# A helical minibinder on the strands of an OB-fold protein

The target is a Zn-ribbon domain-containing OB-fold protein from Pseudomonadota, and the chain shown may be one domain of it.

Target sequence: MSTENKASAPNWNPEIQPFHAAAQKGQLLLGYCLDCAEHHFFPRSKCPFCHSLNTEWRPSVGRGSVYSFSIQRRVPQPYVIAYVTLDEGPTMMTHIVGTERLEDVHIGQAVEVSFRPDPDGIHTPVFQPRRAAS

The site lies across the target's strands, where Y67, F69, I81, Y83 and M93 sit among polar residues such as S68, S70 and Q72. Target loops add F41, F42, R44 and R74. The binder is an 83-residue helical protein.

Starting binder: SDEEYIEYADELFEEYKKGELTDEELILQLLAIAEESQSEEVFKEVIKLLKEVKKENPDVIKEYKYQAYDPYLEELLKEVLNN

Modelled complex:
């Protein structure tokens, strides 16, 4: 079972294109609703909380903590799938990478974003342990 | 293939029923399978299994912190989780 992901929705969605373009440059963009003053991870033309159309893209500092995780062991290269809660508030699905042992991942662990190119050339945000937390 | 993803999802659900996975571990892995597949048929199977989890443990799915990238999967997921 492949862990490769196409982190993209259909490419004709204008709000998705900036996310992917920023990812190519190593930036994580979040949606932001100007009416709610809330960040959201998968930006849409409508705020998921109040349904306003008054939204924009904002950069994330790329830091967060592990909300939940599971270790996938039934593949040639075992990996950690996780939900990470970003400092800005949203929780996103991602992979935890850069640990010496998969068992070292824990709930509440401080993590930071990095980007992994996939075979299609799209850069996928993944998260790794943040040294400053230790 | 869709068939391989569905088989794996069903195997994970069997492990969950035996107590080998927590509710949160199962939910996370099922959603990951659905997203990797990019297949409506796999979405439907994953959603079916998530409905069984809700029936077994209604309280485990009372806070909505899960999001999907695929808009169709997200719509299906919200119907299951929000009642």
């Amino acid at each position: 079972m492949s862990t490769e992901n196409k982190a993209s929705a259909p490419n004709w969605n204008p709000e998705i294109q900036p996310f992917h373009a920023a990812a190519q440059k190593g930036q994580l963009l979040l949606g932001y609703c100007l009416d709610c003053a809330e960040h959201h991870f998968f930006p849409r033309s409508k705020c998921p909380f109040c349904h306003s159309l008054n939204t924009e893209w904002r950069p994330s500092v790329g830091r967060g903590s592990v909300y939940s995780f599971s270790i996938q062991r039934r593949v040639p290269q075992p990996y950690v799938i996780a939900y990470v809660t970003l400092d800005e508030g949203p929780t996103m699905m991602t992979h935890i990478v850069g640990t010496e042992r998969l068992e070292d991942v824990h709930i509440g662990q401080a993590v930071e974003v990095s980007f992994r190119p996939d075979p299609d050339g799209i850069h996928t945000p993944v998260f790794q342990p943040r040294r400053a937390a230790s | 293939s869709d068939e391989e993803y569905i088989e794996y999802a069903d195997e994970l659900f069997e492990e969950y029923k035996k107590g080998e996975l927590t509710d949160e571990e199962l939910i996370l892995q099922l959603l990951a399978i659905a997203e990797e597949s990019q297949s409506e048929e796999v979405f439907k199977e994953v959603i079916k299994l998530l409905k069984e989890v809700k029936k077994e443990n209604p309280d485990v799915i009372k806070e909505y912190k899960y999001q999907a990238y695929d808009p169709y999967l997200e719509e299906l997921l919200k119907e299951v989780l929000n009642n």

All structures and outcomes here are computed, and none has been checked by experiment. Each trial mutates the binder and is compared with the working design, the best version up to that point.

## Helix 2 and its neighbours

Trial 1 is Y8->N + L28->F + Q29->N + Y66->S. Binder Y8 contacts target Q72 and R74, L28 lies against target S68, F69, I81, A82 and Y83, Q29 hydrogen-bonds to target S70, and Y66 rests on target Y83. The combination is predicted to be harmful. No reliable binding arrangement emerges, and with four contacting residues changed, none can be blamed alone.

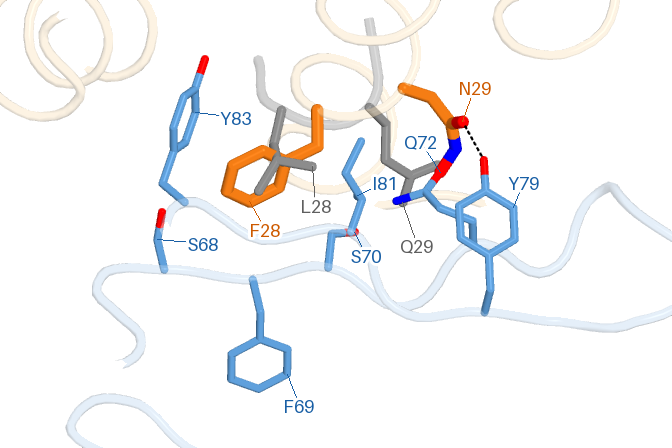
L28->F and Q29->N near target F69, S70 and I81, with old side chains gray, new ones orange and target residues blue. Here and below, any dashes link polar atoms that lie close in one sampled model; a bond that most other predictions lack is treated as absent in the text.

Trial 2 makes E25->Q in helix 2, where the glutamate rests against target S70. The mutation is predicted to be harmless but no improvement, so E25 stays. Glutamine only grazes target F69, which suggests that the negative charge matters little here.

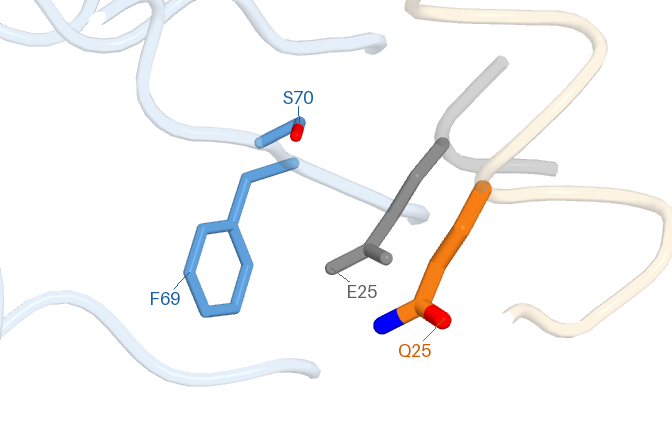
E25->Q beside target F69 and S70.

Trial 3, E24->H, replaces the neighbouring glutamate, which only brushes target S68. Computed binding goes up, and H24 enters the working design. Histidine touches S68 just as lightly, but the binder shifts. Its Y64 meets target Y83, while its E15, Y66 and Y69 lose interactions with target R74, Y83 and M93, respectively. The local contacts do not explain the gain, which may come from the new seating.

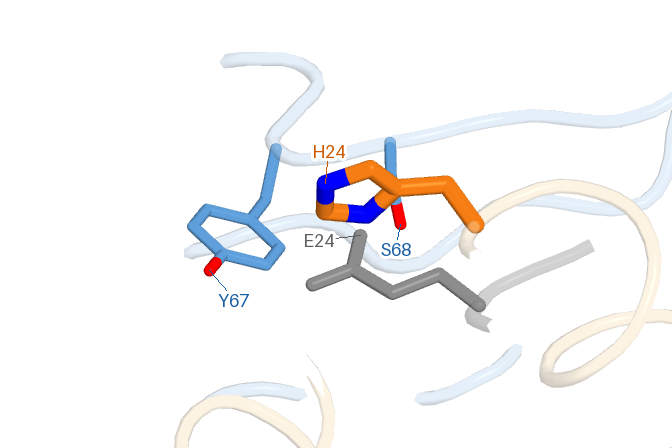
E24->H beside target Y67 and S68.

## Helix 4 and the following loop

Trial 4 is Y64->N. This helix 4 tyrosine lies against target Y67 and Y83 and hydrogen-bonds to target S68. The substitution is predicted to be damaging, and the binder's placement becomes uncertain. Asparagine can form hydrogen bonds, but it probably lacks the reach and broad ring needed to serve these partners together.

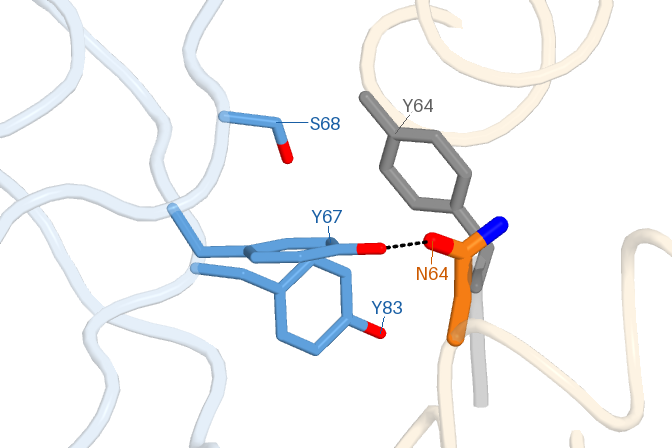
Y64->N with target Y67, S68 and Y83.

Trial 5 combines H24->E + Y64->F + Q67->E + A68->M. Besides the contacts of H24 and Y64 just described, binder Q67 skims target F41, F42 and T91, and A68 makes a backbone hydrogen bond to target R44. Computed binding goes down, with no dependable model of the complex. The set undoes the histidine gain and removes the hydroxyl of Y64; either could contribute, as could the loop mutations.

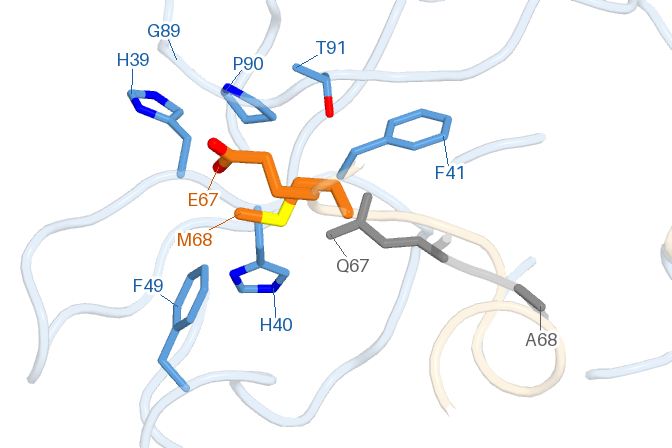
Q67->E and A68->M near target H40, F41 and T91, with the variant laid onto the earlier design's pose.

## Helix 2 across the strands

In trial 6, A32->E lengthens a small side chain that touches target I81. This is predicted to be highly advantageous, and E32 is carried forward. Glutamate keeps the I81 contact, lies against target Y79 and hydrogen-bonds to both Y79 and H95. Binder Q29 also gains a hydrogen bond to target Q72. The likely reason is a double fit: the glutamate's carbon stem covers nonpolar surface, while its carboxylate reaches polar groups that alanine cannot.

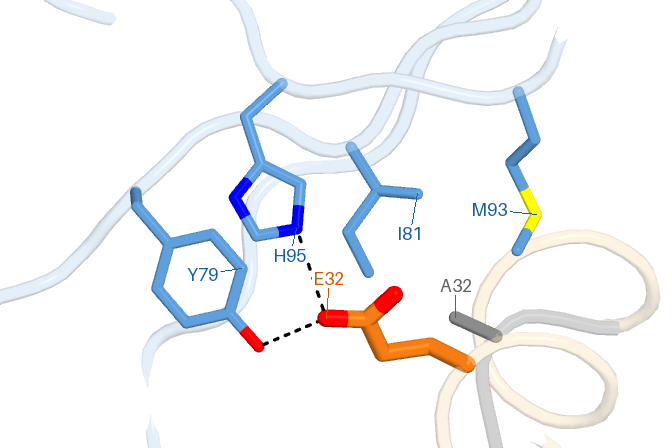
A32->E among target Y79, I81, M93 and H95.

Trial 7, I33->Y, changes the next residue, which has no consistent contact with the target. The mutation is predicted to be harmful. Tyrosine does lie against target Q72 and hydrogen-bond to it, but the binder shifts, and its Y8 and Q29 each give up an interaction with that same glutamine. In this setting, the new contact seems to displace others without adding enough of its own.

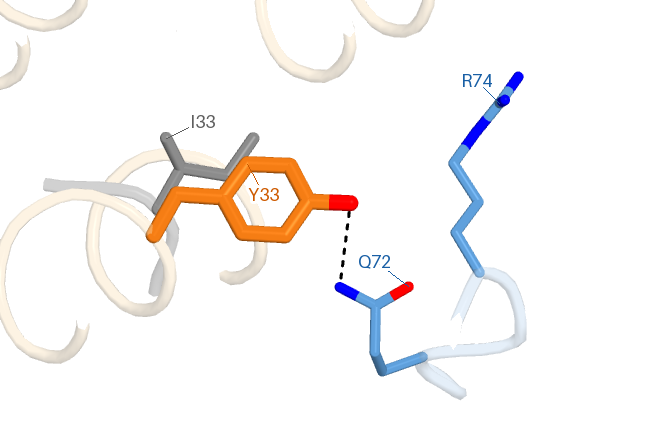
I33->Y near target Q72 and R74.

Trial 8 makes L28->E. The leucine is now surrounded by target S68, F69, S70, I81 and M93. Computed binding goes down sharply. The binder adopts a different orientation, in which E28 has no lasting partner. Burying a carboxylate in this largely nonpolar patch would mean stripping away its water with little compensation, a probable reason for the loss.

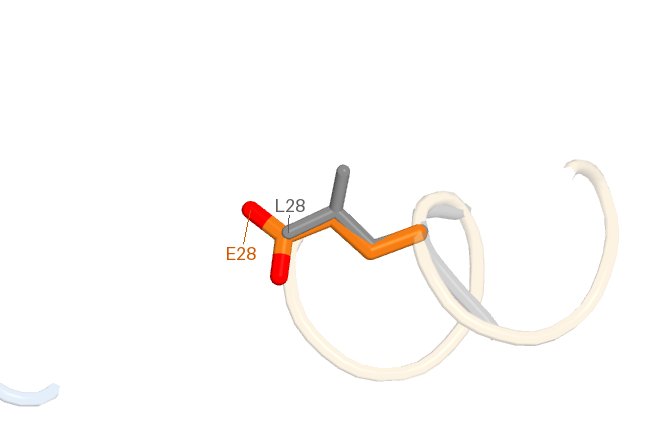
L28->E, with the old binder laid onto the new pose and no target residue close enough to be drawn.

## Helix 4 and the rim of the interface

Trial 9 is Y64->F on its own, removing just the hydroxyl from a residue that hydrogen-bonds to target S68 and leans on target Y83. The change is predicted to be damaging. The ring stays on Y83, but the hydrogen bond disappears and the binder shifts. Its H24 leaves target Y67, while its Y66 and Q67 reach target M93 and P48. The hydroxyl appears to help hold the binder in register.

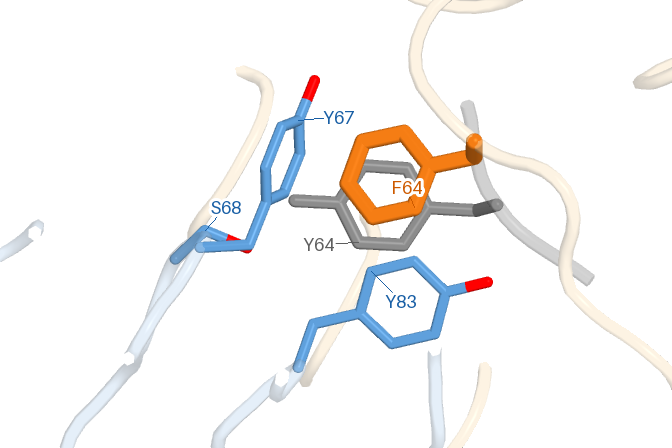
Y64->F with target Y67, S68 and Y83.

Trial 10 brings together E25->Q + Q29->E + A34->V + K65->Q. Binder E25 rests on target S70, and Q29 hydrogen-bonds to target S70, Q72 and the backbone of I71. A34 has no regular partner, and K65 grazes target Y83. Together, the mutations are predicted to be harmful. Positions 25 and 29 still meet S70, but the bonds to I71 and Q72 vanish, as does binder L28's contact with S70. Neither V34 nor Q65 engages the target. Glutamate lacks glutamine's amide hydrogen-bond donor, making Q29->E a plausible cause, though it is not isolated.

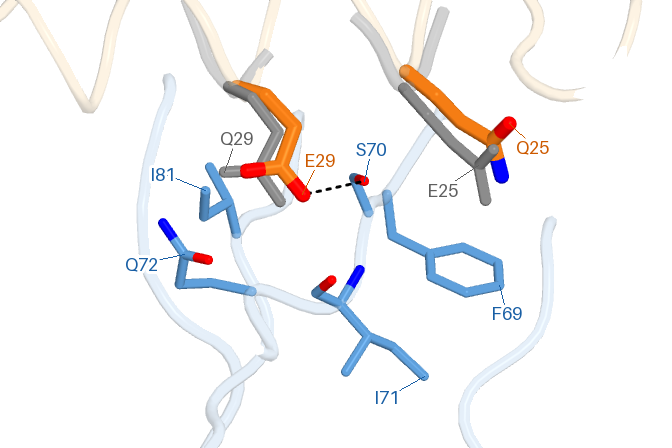
Q29->E and E25->Q near target S70, I71 and Q72.

In trial 11, Q38->L replaces a loop glutamine that makes no sustained contact. Computed binding goes down. Leucine finds no steady partner either, while binder E63 loses target Y67 and binder Y69 loses target F42. The effect seems indirect, and the contacts do not reveal how it arises.

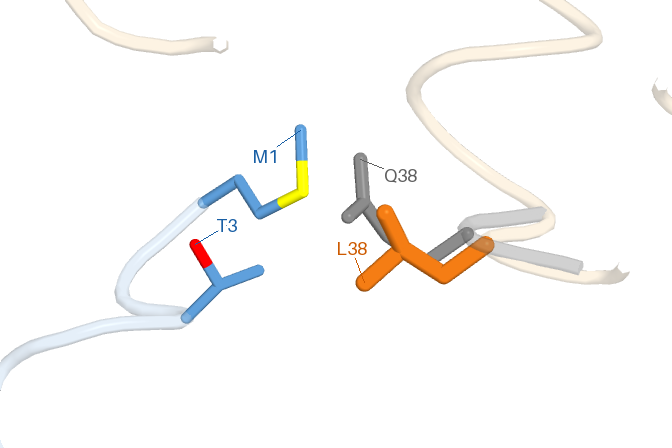
Q38->L near target M1 and T3, with the old binder laid onto the new pose.

Trial 12, Y64->H, puts a smaller polar ring in place of the tyrosine that links target S68 and Y83. It is predicted to be severely damaging. Histidine holds neither partner, and the binder moves. Binder loop residues 66, 67 and 69 gain contacts at target Y83 and M93, but helix 2 loses its hold on target M93 and its E36 hydrogen bond to target Y79. Taken with the asparagine and phenylalanine variants, this suggests that position 64 needs both the ring and the far-reaching hydroxyl of tyrosine.

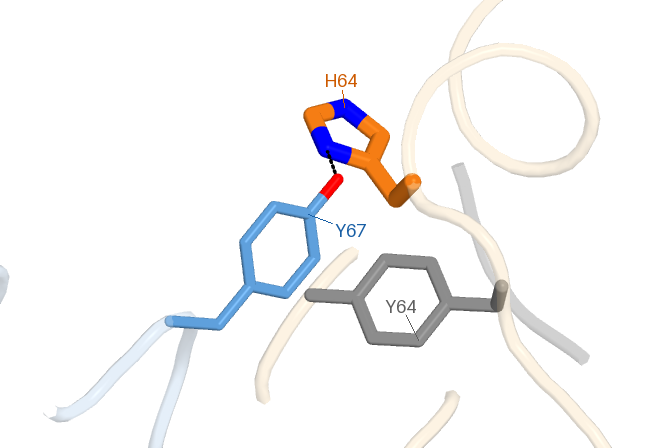
Y64->H near target Y67, with the old binder laid onto the new pose.

## The surface around target I81, Y83 and M93

Trial 13 is L28->A, shortening the side chain that sits among target S68, F69, S70, I81 and M93. Computed binding goes down steeply, and no trustworthy placement is found. Alanine is nonpolar but probably leaves the patch unfilled. Alongside the glutamate result, this implies that both size and hydrophobicity matter at position 28.

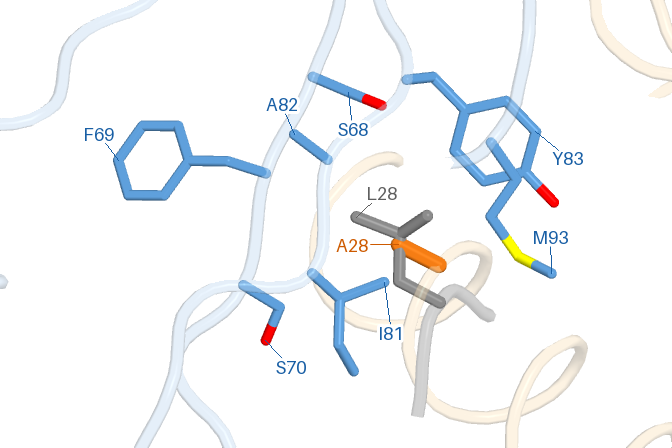
L28->A among target S68, F69, I81 and M93.

Trial 14 combines E32->Y + E36->K + Q67->R + E74->D. Binder E32 hydrogen-bonds to target Y79 and H95, E36 also bonds to Y79, Q67 brushes target F41, and E74 forms a salt bridge with target R44. The set is predicted to be harmful. In a shifted complex, Y32 spreads over target Y79, I81, M93 and H95, keeping the H95 bond, and R67 reaches target Y67, Y83 and T91. However, K36 and D74 have no steady partners, and binder L31 leaves target M93. The added packing may not repay the loss of the Y79 bonds and the salt bridge.

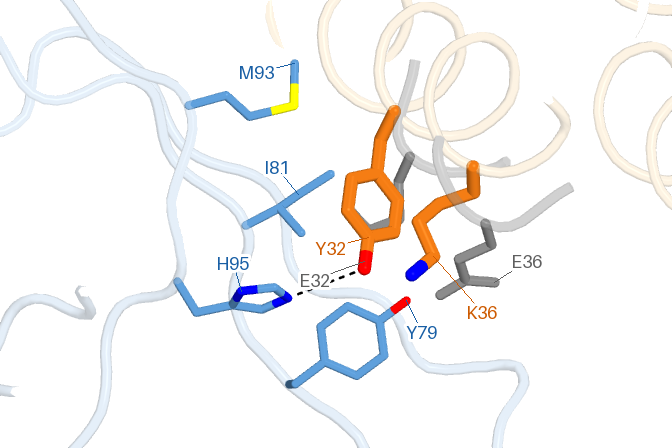
E32->Y and E36->K near target Y79, I81, M93 and H95.

Trial 15 is I33->Y + Y66->G + Q67->A + E74->Q. Binder I33 and Y66 have no persistent contacts, Q67 grazes target F41, and E74 pairs with target R44. This combination is predicted to be helpful, and all four mutations join the working design.

The binder shifts, and A67 settles against target Y83 and M93, with a backbone hydrogen bond to Y83. Binder Y69 bonds to the backbone of target M93, while G66 and Q74 touch the target only lightly. Y33 hydrogen-bonds to target Q72 as binder Y8 leaves target Q72 and R74. Smaller side chains may let the loop lie closer to the strands, but no single mutation can take the credit. I33->Y was unfavorable alone, so it either depends on its companions or is outweighed by them.

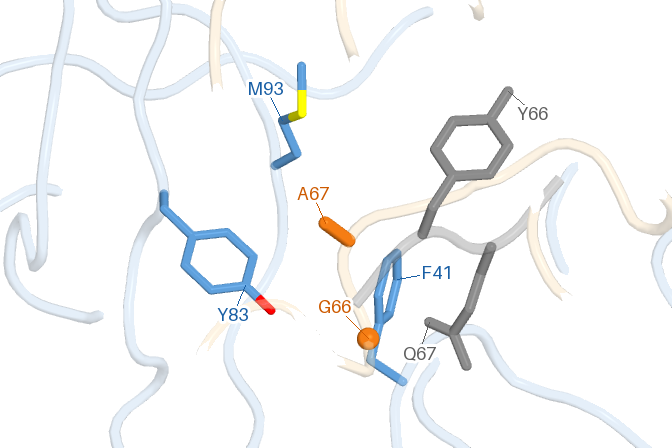
Q67->A and Y66->G near target F41, Y83 and M93, with the old binder laid onto the new pose.

Trial 16, A67->L, enlarges the loop alanine that touches target Y83 and M93. The mutation is predicted to be strongly harmful. Leucine keeps neither the side-chain contacts nor the backbone hydrogen bond. Longer residues have reached Y83 in earlier designs, but the present loop arrangement seems to leave no room for a bulky, branched one.

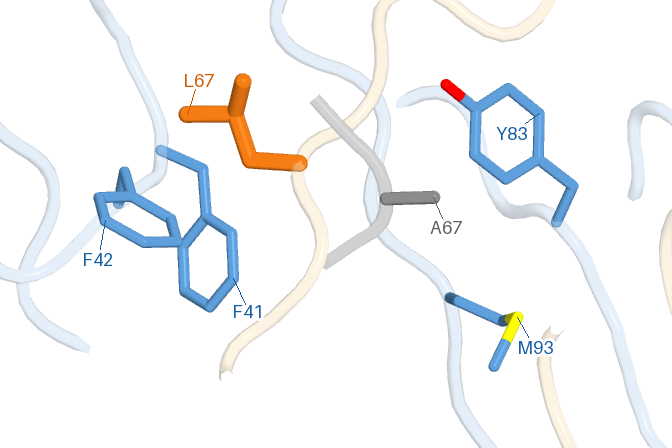
A67->L near target F41, F42, Y83 and M93.

## Helices 2 and 3

Trial 17 makes E32->Y alone, replacing the glutamate that lies against target Y79, I81 and H95 and hydrogen-bonds to Y79 and H95. Computed binding goes down. Tyrosine adds contact with target M93 and keeps the H95 bond, but loses the bond to Y79. Farther along helix 2, binder H24 and L28 leave target S68, with L28 moving toward target A82 and Y83. Glutamate's pair of hydrogen bonds appears to be worth more than the ring's extra surface.

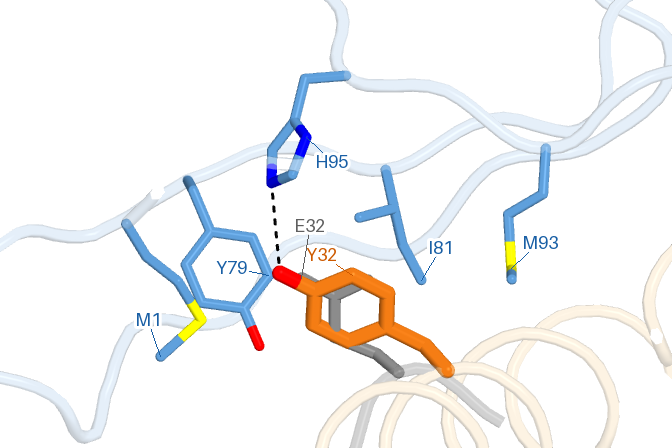
E32->Y with target Y79, I81, M93 and H95.

In trial 18, E56->R reverses a charge on helix 3, at a position with no regular target contact. It is predicted to be tolerated, with binding essentially unchanged, and E56 is retained. Arginine also stays clear of the target, which probably explains the indifference.

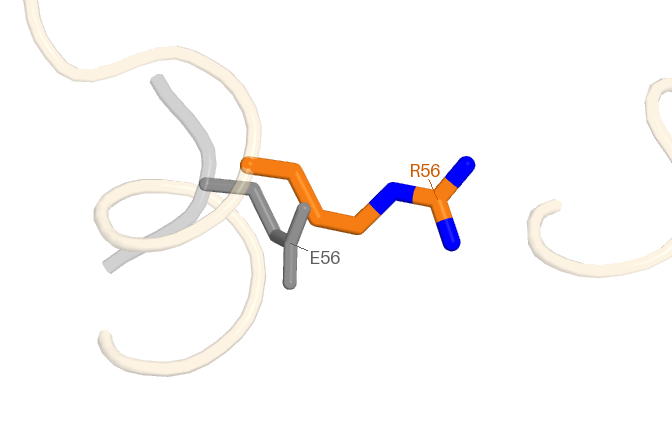
E56->R, with no target residue close enough to be drawn.

## The whole interface

The best design comes from trial 15 and carries E24->H + A32->E + I33->Y + Y66->G + Q67->A + E74->Q. Its predicted binding is far better than that of the starting binder, and its interface is modelled with confidence.

Final binder: SDEEYIEYADELFEEYKKGELTDHELILQLLEYAEESQSEEVFKEVIKLLKEVKKENPDVIKEYKGAAYDPYLQELLKEVLNN

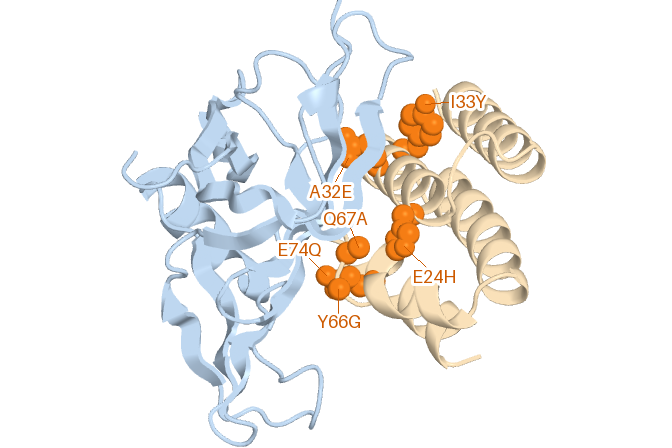
The final complex, with the target pale blue, the binder pale orange and side chains that differ from the start as orange spheres.

The predictions favor a binder whose helix 2 crosses the target's strands, with a leucine-sized hydrophobic side chain at position 28 against target F69, I81 and M93. One turn along, position 32 does best with glutamate, which hydrogen-bonds to target Y79 and H95. Position 64 calls for tyrosine, with its ring on target Y83 and its hydroxyl at target S68. In the final loop arrangement, a small residue at 67 suits the surface of target Y83 and M93.

Supporting contacts come from binder H24, preferred over glutamate, near target Y67 and S68; Q29 at target S70 and I71; L31 on target M93; and E36 at target Y79. Binder Y69 covers target F41 and F42, while E11 and E15 form salt bridges with target R74.

The predictions argue against shrinking or charging position 28, trading glutamate 32 for tyrosine, losing the ring or hydroxyl at 64, putting leucine at 38, or crowding position 67 with leucine. The tested charge changes at 25 and 56 make little difference. On this target, a new contact tends to be favored only when the binder stays well seated at positions 28, 32 and 64.